Substitutions in a minibinder directed at a Bacillaceae ferredoxin

The target is a ferredoxin from Bacillaceae, with the sequence: MMPYFTWVDKETCIACGLCGAIAENVFDYDDEGLAYGKLDCNKGTSPIPTEDEEEFMEAYESCPTESIKKQSSPYR

The starting minibinder has the sequence: DVIARFRRTLDRYKGKKKVAVQLKKALNLIQSGDADAFDDFMADIDIDDLDIGDIDVDEVVDELEDALENTTDKKIRRAILKFMSLIIRYILKQ

Predicted structure:
């Protein structure tokens, strides 16, 4: 199966810090504290490595504003 | 520094300092170290059916900070982070 691709909608992210705490290899924070997918500068074009999928899914499910987006194909 | 970011997030929602009594039960399960009981309790939670409580969010946050500092178990840490998400979802719904 194809891996997941992700990006964070910075317009809805509230900078709560949960996603980077759960999935530190997938997410980081910008200067304003907003999360972004760090594999590809938030573009959603790099597949999440298999070893990071479990933590990624936990972060995705735990985002309180559903700002983490996910699909099985690259964005754009 | 997930607790610092969590506190800043909660501070933004002025006047929303109460949590449901069910959330206090979840905190007690985290403090007992029973991750299986916590997962079972969380699976049954319906955020639309939560009872409005008189529990101070600041007290819950202090207890969560202590729990995170005292655990090296990734399973328990993950449970704490999921509980923090539920608190935010509840506060946003109010």
């Amino acid at each position: 199966m194809m891996p997941y691709f992700t990006w964070v909608d910075k317009e809805t992210c509230i900078a709560c810090g949960l996603c980077g705490a759960i999935a530190e290899n997938v997410f980081d924070y910008d200067d304003e504290g907003l999360a972004y997918g760090k594999l590809d500068c938030n573009k959603g074009t790099s597949p999440i490595p298999t070893e990071d999928e479990e933590e990624f899914m936990e972060a995705y499910e735990s985002c309180p504003t559903e700002s983490i987006k996910k699909q099985s194909s690259p964005y754009r | 520094d997930v607790i610092a970011r969590f506190r800043r997030t909660l501070d933004r929602y002025k006047g929303k300092k109460k949590v449901a009594v069910q959330l206090k039960k979840a905190l007690n399960l985290i403090q007992s170290g029973d991750a299986d009981a916590f997962d079972d309790f969380m699976a049954d939670i319906d955020i639309d059916d939560l009872d409005i409580g008189d529990i101070d969010v600041d007290e819950v946050v202090d207890e969560l900070e202590d729990a995170l500092e005292n655990t090296t178990d990734k399973k328990i840490r993950r449970a704490i982070l999921k509980f923090m998400s539920l608190i935010i979802r509840y506060i946003l719904k109010q």

All structures and outcomes described here come from computation rather than measurement.

The first mutant has alanine in place of Arg5, in the binder's first helix, and histidine in place of Arg78, in its fifth. Its predicted affinity falls below that of the starting design. Arg5 lies against target Gly17 and Tyr29, whereas the short alanine meets only Cys16. His78 exchanges a salt bridge to target Glu54 for contact with Glu55 and a hydrogen bond to Glu58. Binder Lys74 gains a salt bridge to Glu55, which apparently does not make up for the losses.

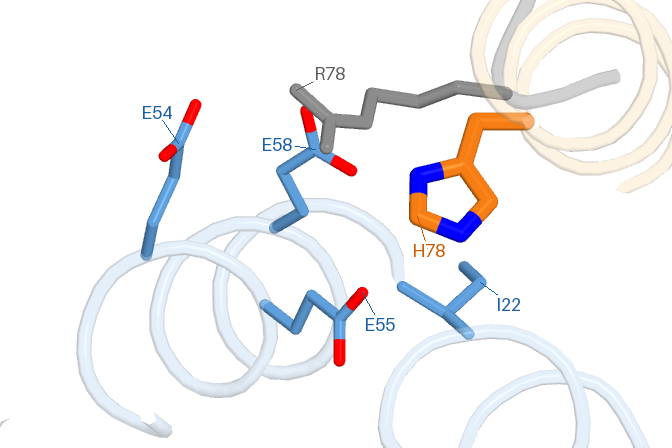
Histidine in place of binder Arg78 near target Glu54, Glu55 and Glu58, with the old side chain gray, the new one orange and target residues blue. Dashes in these pictures mark polar contacts in a single prediction; some don't hold up in repeat predictions, and the text doesn't count them.

With methionine in place of Arg5 and arginine in place of Lys82, the binder is predicted to bind about as well as the starting design, which remains the current lead. Met5 keeps the contacts with target Gly17 and Tyr29 and adds Gly33, suggesting that reach matters more here than charge. Arg82 forms a salt bridge with target Glu58, which the lysine only grazes, but the pair brings no net gain.

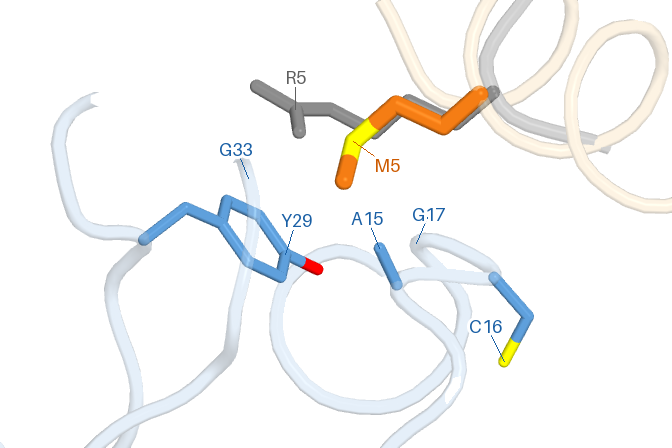
Methionine in place of binder Arg5, with target Gly17, Tyr29 and Gly33.

Glycine in place of Arg5, together with lysine in place of Tyr13, is computed to destabilize binding. Lacking a side chain, Gly5 gives up target Gly17 and Tyr29 and only brushes Ala15 and Cys16; glycine also tends to loosen helices. Lys13 loses the tyrosine's faint contact with target Ile14, and binder Thr9 leaves Cys16. The first helix thus covers less of the target.

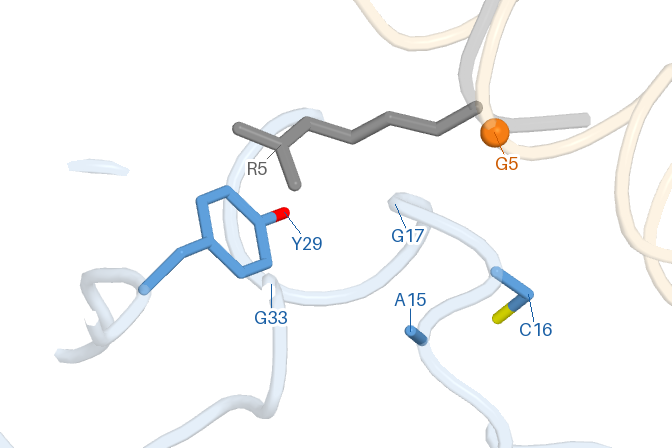
Glycine in place of binder Arg5, with target Ala15, Cys16, Gly17 and Tyr29.

With valine in place of Leu81 and tryptophan in place of Leu92, both in the fifth helix, the modelled complex weakens greatly. No reliable binding arrangement emerges. In the current lead, Leu81 rests on Ala21 and Ile22 of a target helix, while Leu92 sits at the margin of Ile14, Pro64 and Thr65. Valine may be too short or tryptophan too bulky; this mutant cannot separate the two.

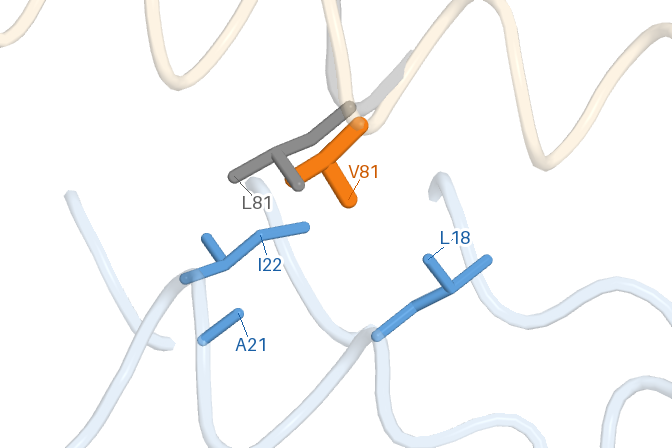
Valine in place of binder Leu81, with target Leu18, Ala21 and Ile22.

If the binder takes serine in place of Thr9 and leucine in place of Val19, its engagement with the target is expected to improve. Ser9 retains the contacts with target Ile14 and Cys16, and binder position 19, in a loop, stays off the interface. Binder Phe6 gains a backbone hydrogen bond with target Cys16, Arg12 settles against Ile14, and Leu81 reaches Leu18. Removing the threonine methyl may let the helix sit closer. Both substitutions carry forward into the new lead.

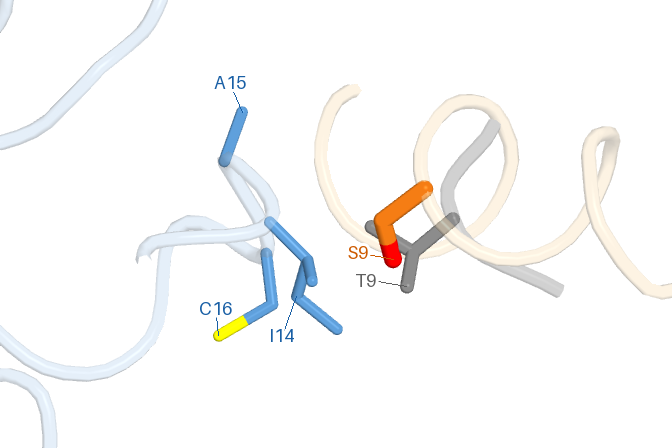
Serine in place of binder Thr9, with target Ile14, Ala15 and Cys16.

Tryptophan in place of Arg12, combined with methionine in place of Leu81, has an unfavorable predicted effect. Arg12 lies on target Ile14, but the large indole finds no stable contact. Met81 covers target Leu18, Ala21 and Ile22 as leucine does, although binder Arg77 loses its hydrogen bond to the Ala21 backbone. Either loss could contribute, and the current lead is unchanged.

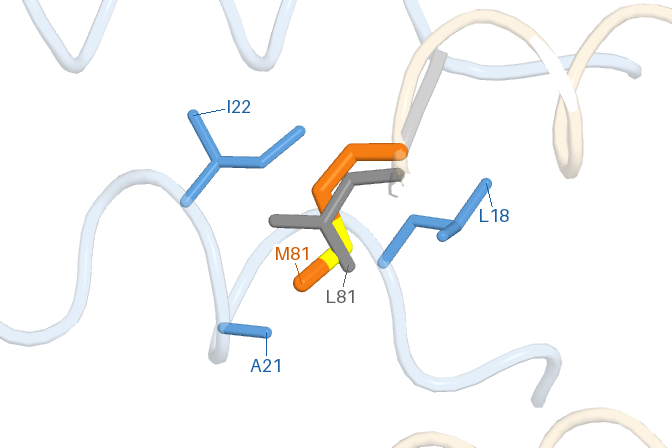
Methionine in place of binder Leu81, with target Leu18, Ala21 and Ile22.

The mutant with glycine in place of Ala26 and leucine in place of Ile88 probably exceeds the current lead in predicted affinity. Position 26, in the binder's second helix, stays clear of the target. Leu88 meets the same target loop residues as isoleucine: Ile14, Cys16 and Pro64. Binder Ser9 gains a hydrogen bond to the Ile14 backbone. Leucine's different branching may suit this nonpolar patch, though its effect is not isolated. This mutant becomes the lead.

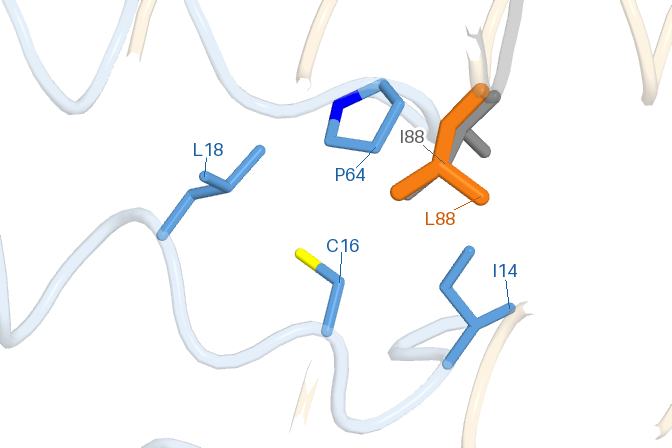
Leucine in place of binder Ile88, with target Ile14, Cys16 and Pro64.

According to the prediction, a mutant with histidine in place of Ser9 and isoleucine in place of Leu92 binds far worse than the current lead. The model cannot place it on the target with confidence. Ser9 hydrogen-bonds to the target Ile14 backbone and lies against Cys16, an approach that probably leaves little room for a ring. The other substitution alters only a marginal contact.

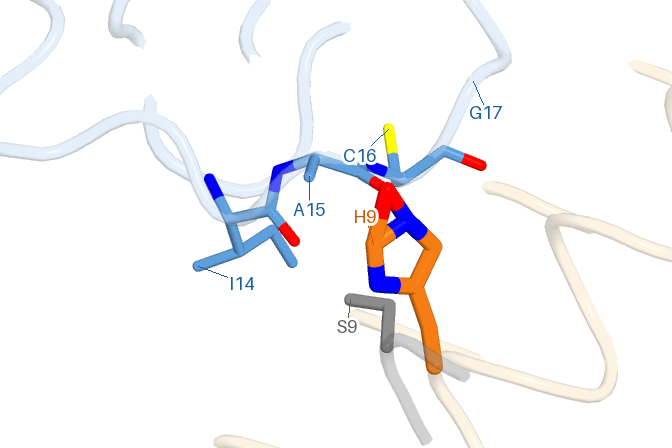
Histidine in place of binder Ser9, with target Ile14, Ala15, Cys16 and Gly17.

Isoleucine in place of both Arg12 and Leu92 is computed to be neutral for binding, and the lead is retained. Ile12 replaces a hydrogen bond to the target Ile14 backbone with nonpolar contact, and binder Ser9 makes a similar exchange. Ile92 rests on target Pro64. Its tolerance here points to His9 as the likely cause of the preceding decline.

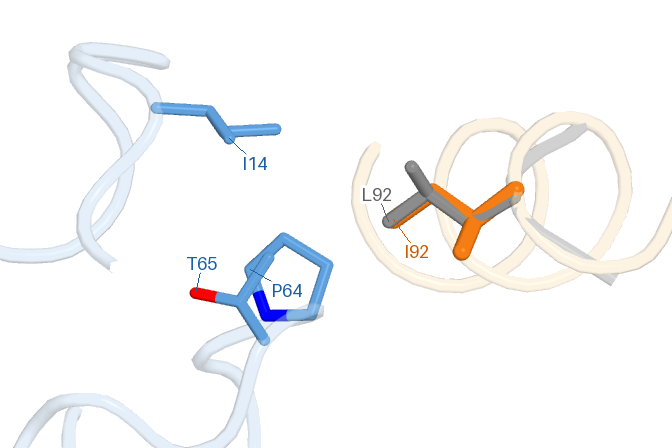
Isoleucine in place of binder Leu92, with target Ile14, Pro64 and Thr65.

With alanine in place of Val2 and leucine in place of Phe6, the predicted complex weakens sharply. Its geometry becomes uncertain. In the current lead, Val2 covers target Leu18 and Ala21, which alanine would do less fully. Phe6 bonds to target Cys16 through its backbone, so any role for its ring may lie in positioning the helix. Neither substitution can be singled out.

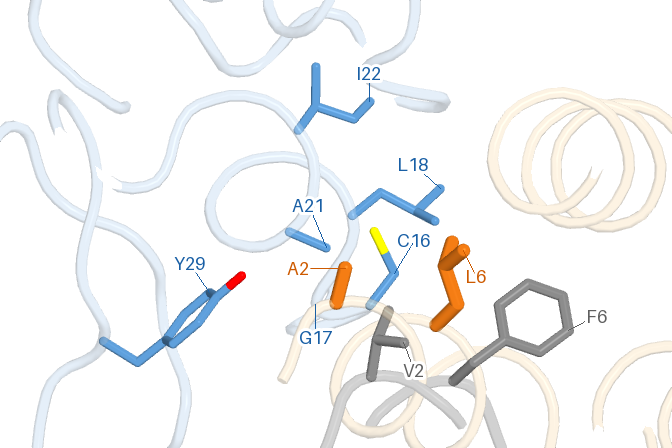
Alanine in place of binder Val2 and leucine in place of Phe6, overlaid on the earlier design's pose near target Cys16, Leu18 and Ala21.

Given alanine in place of Ser32 and lysine in place of Arg89, the binder is expected to preserve its engagement, and the lead stays the same. Position 32, in the second helix, makes no lasting target contact. Lys89 keeps the hydrogen bond to the target Glu61 backbone and the contact with Pro64, but lacks arginine's bond to the Cys63 backbone and salt bridge to Glu66. Binder Leu81 also leaves target Leu18. A long, positive side chain appears sufficient at position 89.

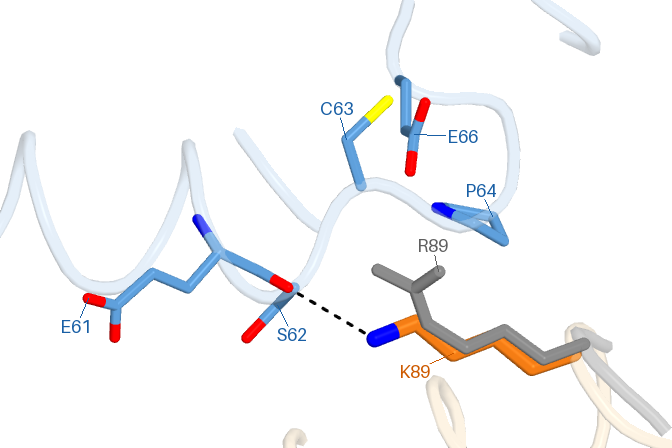
Lysine in place of binder Arg89, with target Glu61, Cys63, Pro64 and Glu66.

Leucine in place of Arg5, paired with threonine in place of Leu81, is strongly unfavorable in the prediction. Leu5 maintains contact with target Gly17 and Tyr29. The small, polar Thr81 keeps only target Ile22, giving up Leu18 and Ala21. Binder Arg77 loses its bond to the Ala21 backbone, and Arg89 its salt bridge to Glu66. Position 81 is therefore the more plausible cause.

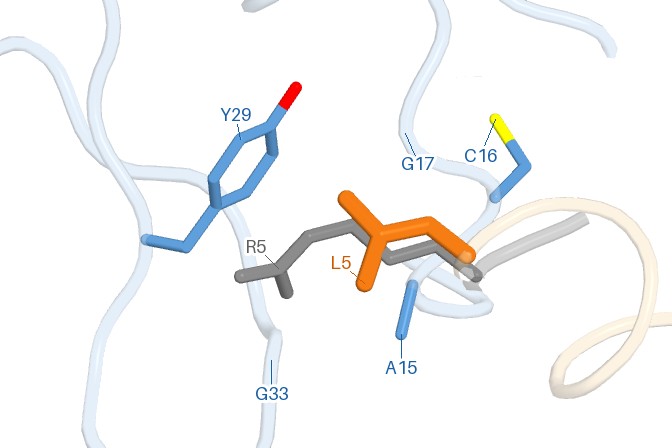
Leucine in place of binder Arg5, with target Gly17 and Tyr29.

With histidine in place of Tyr13 and aspartate in place of Val21, the computed affinity rises above that of the current lead. His13 sits against target Ile14, which tyrosine only skims, so the smaller ring may fit this edge better. Binder position 21, in the second helix, has no stable target contact before or after, and the contacts do not reveal whether it contributes. Both substitutions are kept in the new lead.

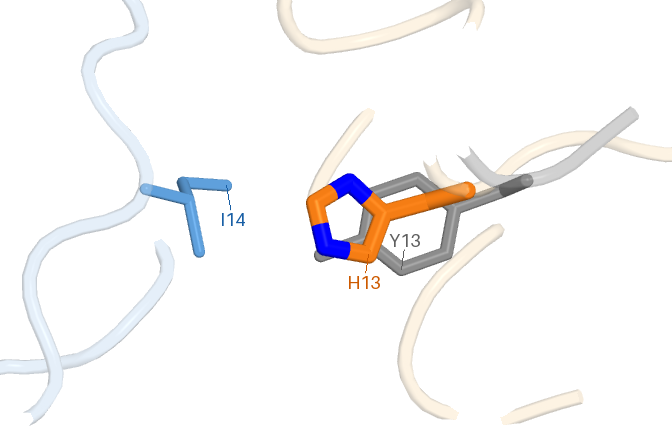
Histidine in place of binder Tyr13, with target Ile14.

A mutant with valine in place of Leu81 and glutamate in place of Ser85 is predicted to bind much worse than the current lead. As with the earlier Val81 mutant, no dependable complex is found. Valine probably cannot span target Leu18, Ala21 and Ile22. Ser85 sits against target Ser62 and hydrogen-bonds to its backbone; glutamate would bring both bulk and negative charge close to target Glu61.

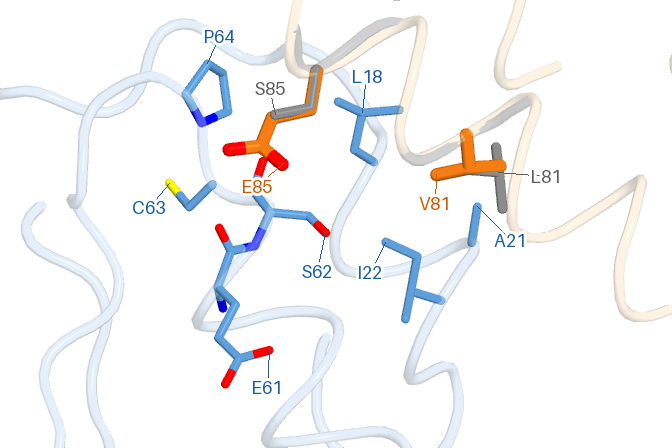
Glutamate in place of binder Ser85 and valine in place of Leu81, overlaid on the earlier design's pose near target Leu18, Ile22, Glu61 and Ser62.

Isoleucine in place of Arg5, with serine in place of Arg77, greatly destabilizes the modelled binding. Ile5 meets target Cys16 instead of Gly17 and Tyr29, and binder Phe6 loses its backbone bond with Cys16. Ser77 appears too short to reproduce arginine's hydrogen bond to the target Ala21 backbone. Both binding helices thus lose an attachment.

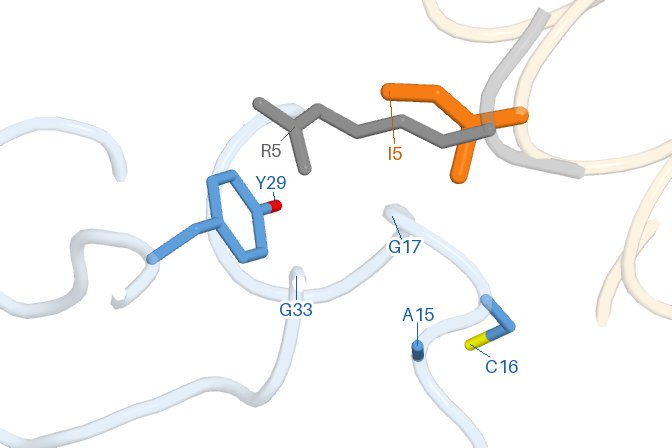
Isoleucine in place of binder Arg5, with target Cys16, Gly17 and Tyr29.

With lysine in place of Arg5 and tyrosine in place of Arg89, the computed complex is far weaker. The binder has no well-defined placement. Lysine retains much of the length with which Arg5 reaches target Tyr29. Tyrosine is the larger chemical change, putting a rigid, neutral ring where Arg89 binds the target Glu61 and Cys63 backbones and Glu66. It is the likelier cause, although it is not tested alone.

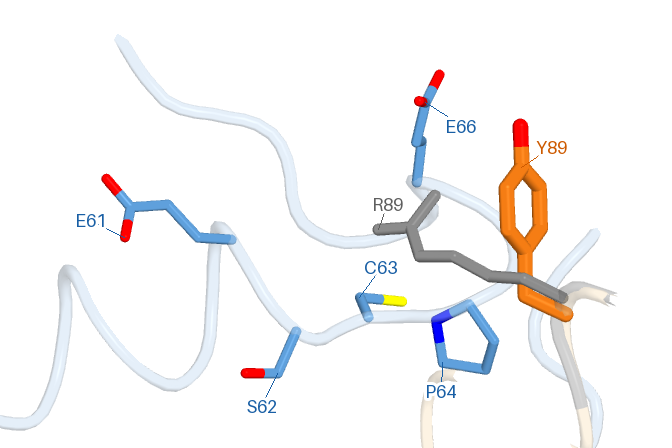
Tyrosine in place of binder Arg89, overlaid on the earlier design's pose near target Glu61, Cys63, Pro64 and Glu66.

If the binder carries glutamate in place of Arg5 and isoleucine in place of Met84, its engagement is expected to be severely impaired. The prediction settles on no credible arrangement. Glu5 reverses the charge beside Gly17 and Tyr29 of an acidic target, which may be repulsive. Isoleucine, branched near the backbone, may fail to reproduce the contact of flexible Met84 with target Leu18.

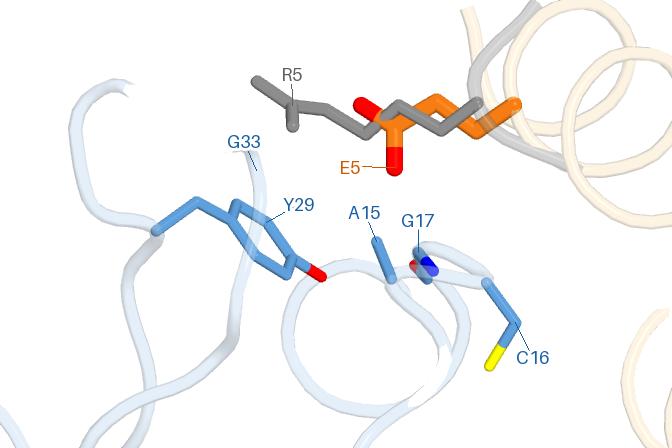
Glutamate in place of binder Arg5, with target Gly17 and Tyr29.

Leucine in place of Arg12, together with threonine in place of Ser85, is predicted to be unfavorable. Leu12 loses the hydrogen bond to the target Ile14 backbone and, unlike Ile12, offers no contact in return. Thr85 touches target Leu18 and Ser62 but lacks serine's bond to the Ser62 backbone. Binder Phe6 gains Leu18 and Leu92 gains Pro64, while Leu81 loses Leu18. The added packing apparently does not offset these losses.

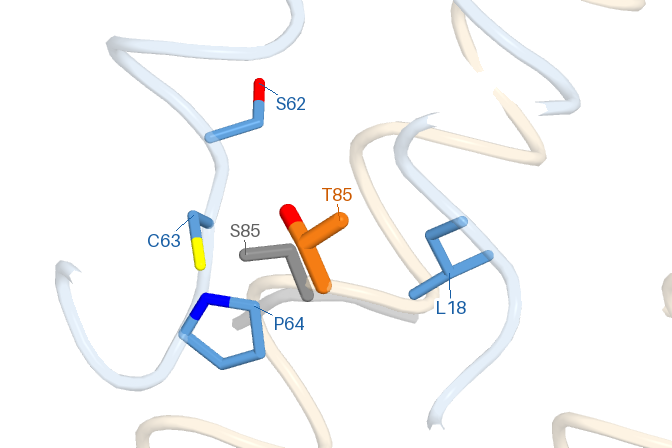
Threonine in place of binder Ser85, with target Leu18 and Ser62.

The best design overall carries Ser9, His13, Leu19, Asp21, Gly26 and Leu88. It has a confidently modelled interface and is predicted to bind far better than the starting design. Its sequence is: DVIARFRRSLDRHKGKKKLADQLKKGLNLIQSGDADAFDDFMADIDIDDLDIGDIDVDEVVDELEDALENTTDKKIRRAILKFMSLILRYILKQ

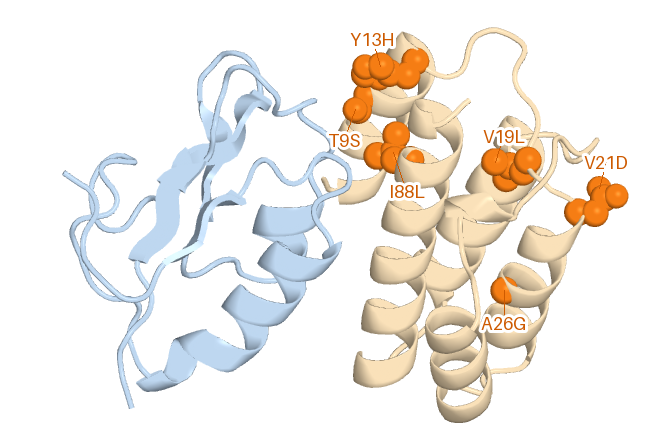
The final complex, with the target pale blue, the binder pale orange and side chains that differ from the start as orange spheres.

The predictions favor an interface carried by the binder's first and fifth helices, although paired substitutions leave individual preferences as inferences. At its nonpolar center, binder Val2, Leu81 and Met84 cover the target helix at Leu18, Ala21 and Ile22, while Leu88 meets Ile14, Cys16 and Pro64. Small serines at binder positions 9 and 85 bond to the target backbone at Ile14 and Ser62. Binder Phe6 bonds to Cys16, and His13 rests on Ile14.

Around this center, the predictions favor long side chains: arginine or methionine at binder position 5 to reach target Tyr29, and arginine or lysine at 89 near Glu61 and Pro64. Binder Arg12 and Arg77 bond to the target backbone, with isoleucine tolerated at 12, while Arg78 and Lys82 pair with the acidic patch at target Glu55 and Glu58. On this evidence, designs should avoid valine or threonine at binder position 81, larger residues at 9 and 85, very short or acidic residues at 5, and an aromatic ring at 89.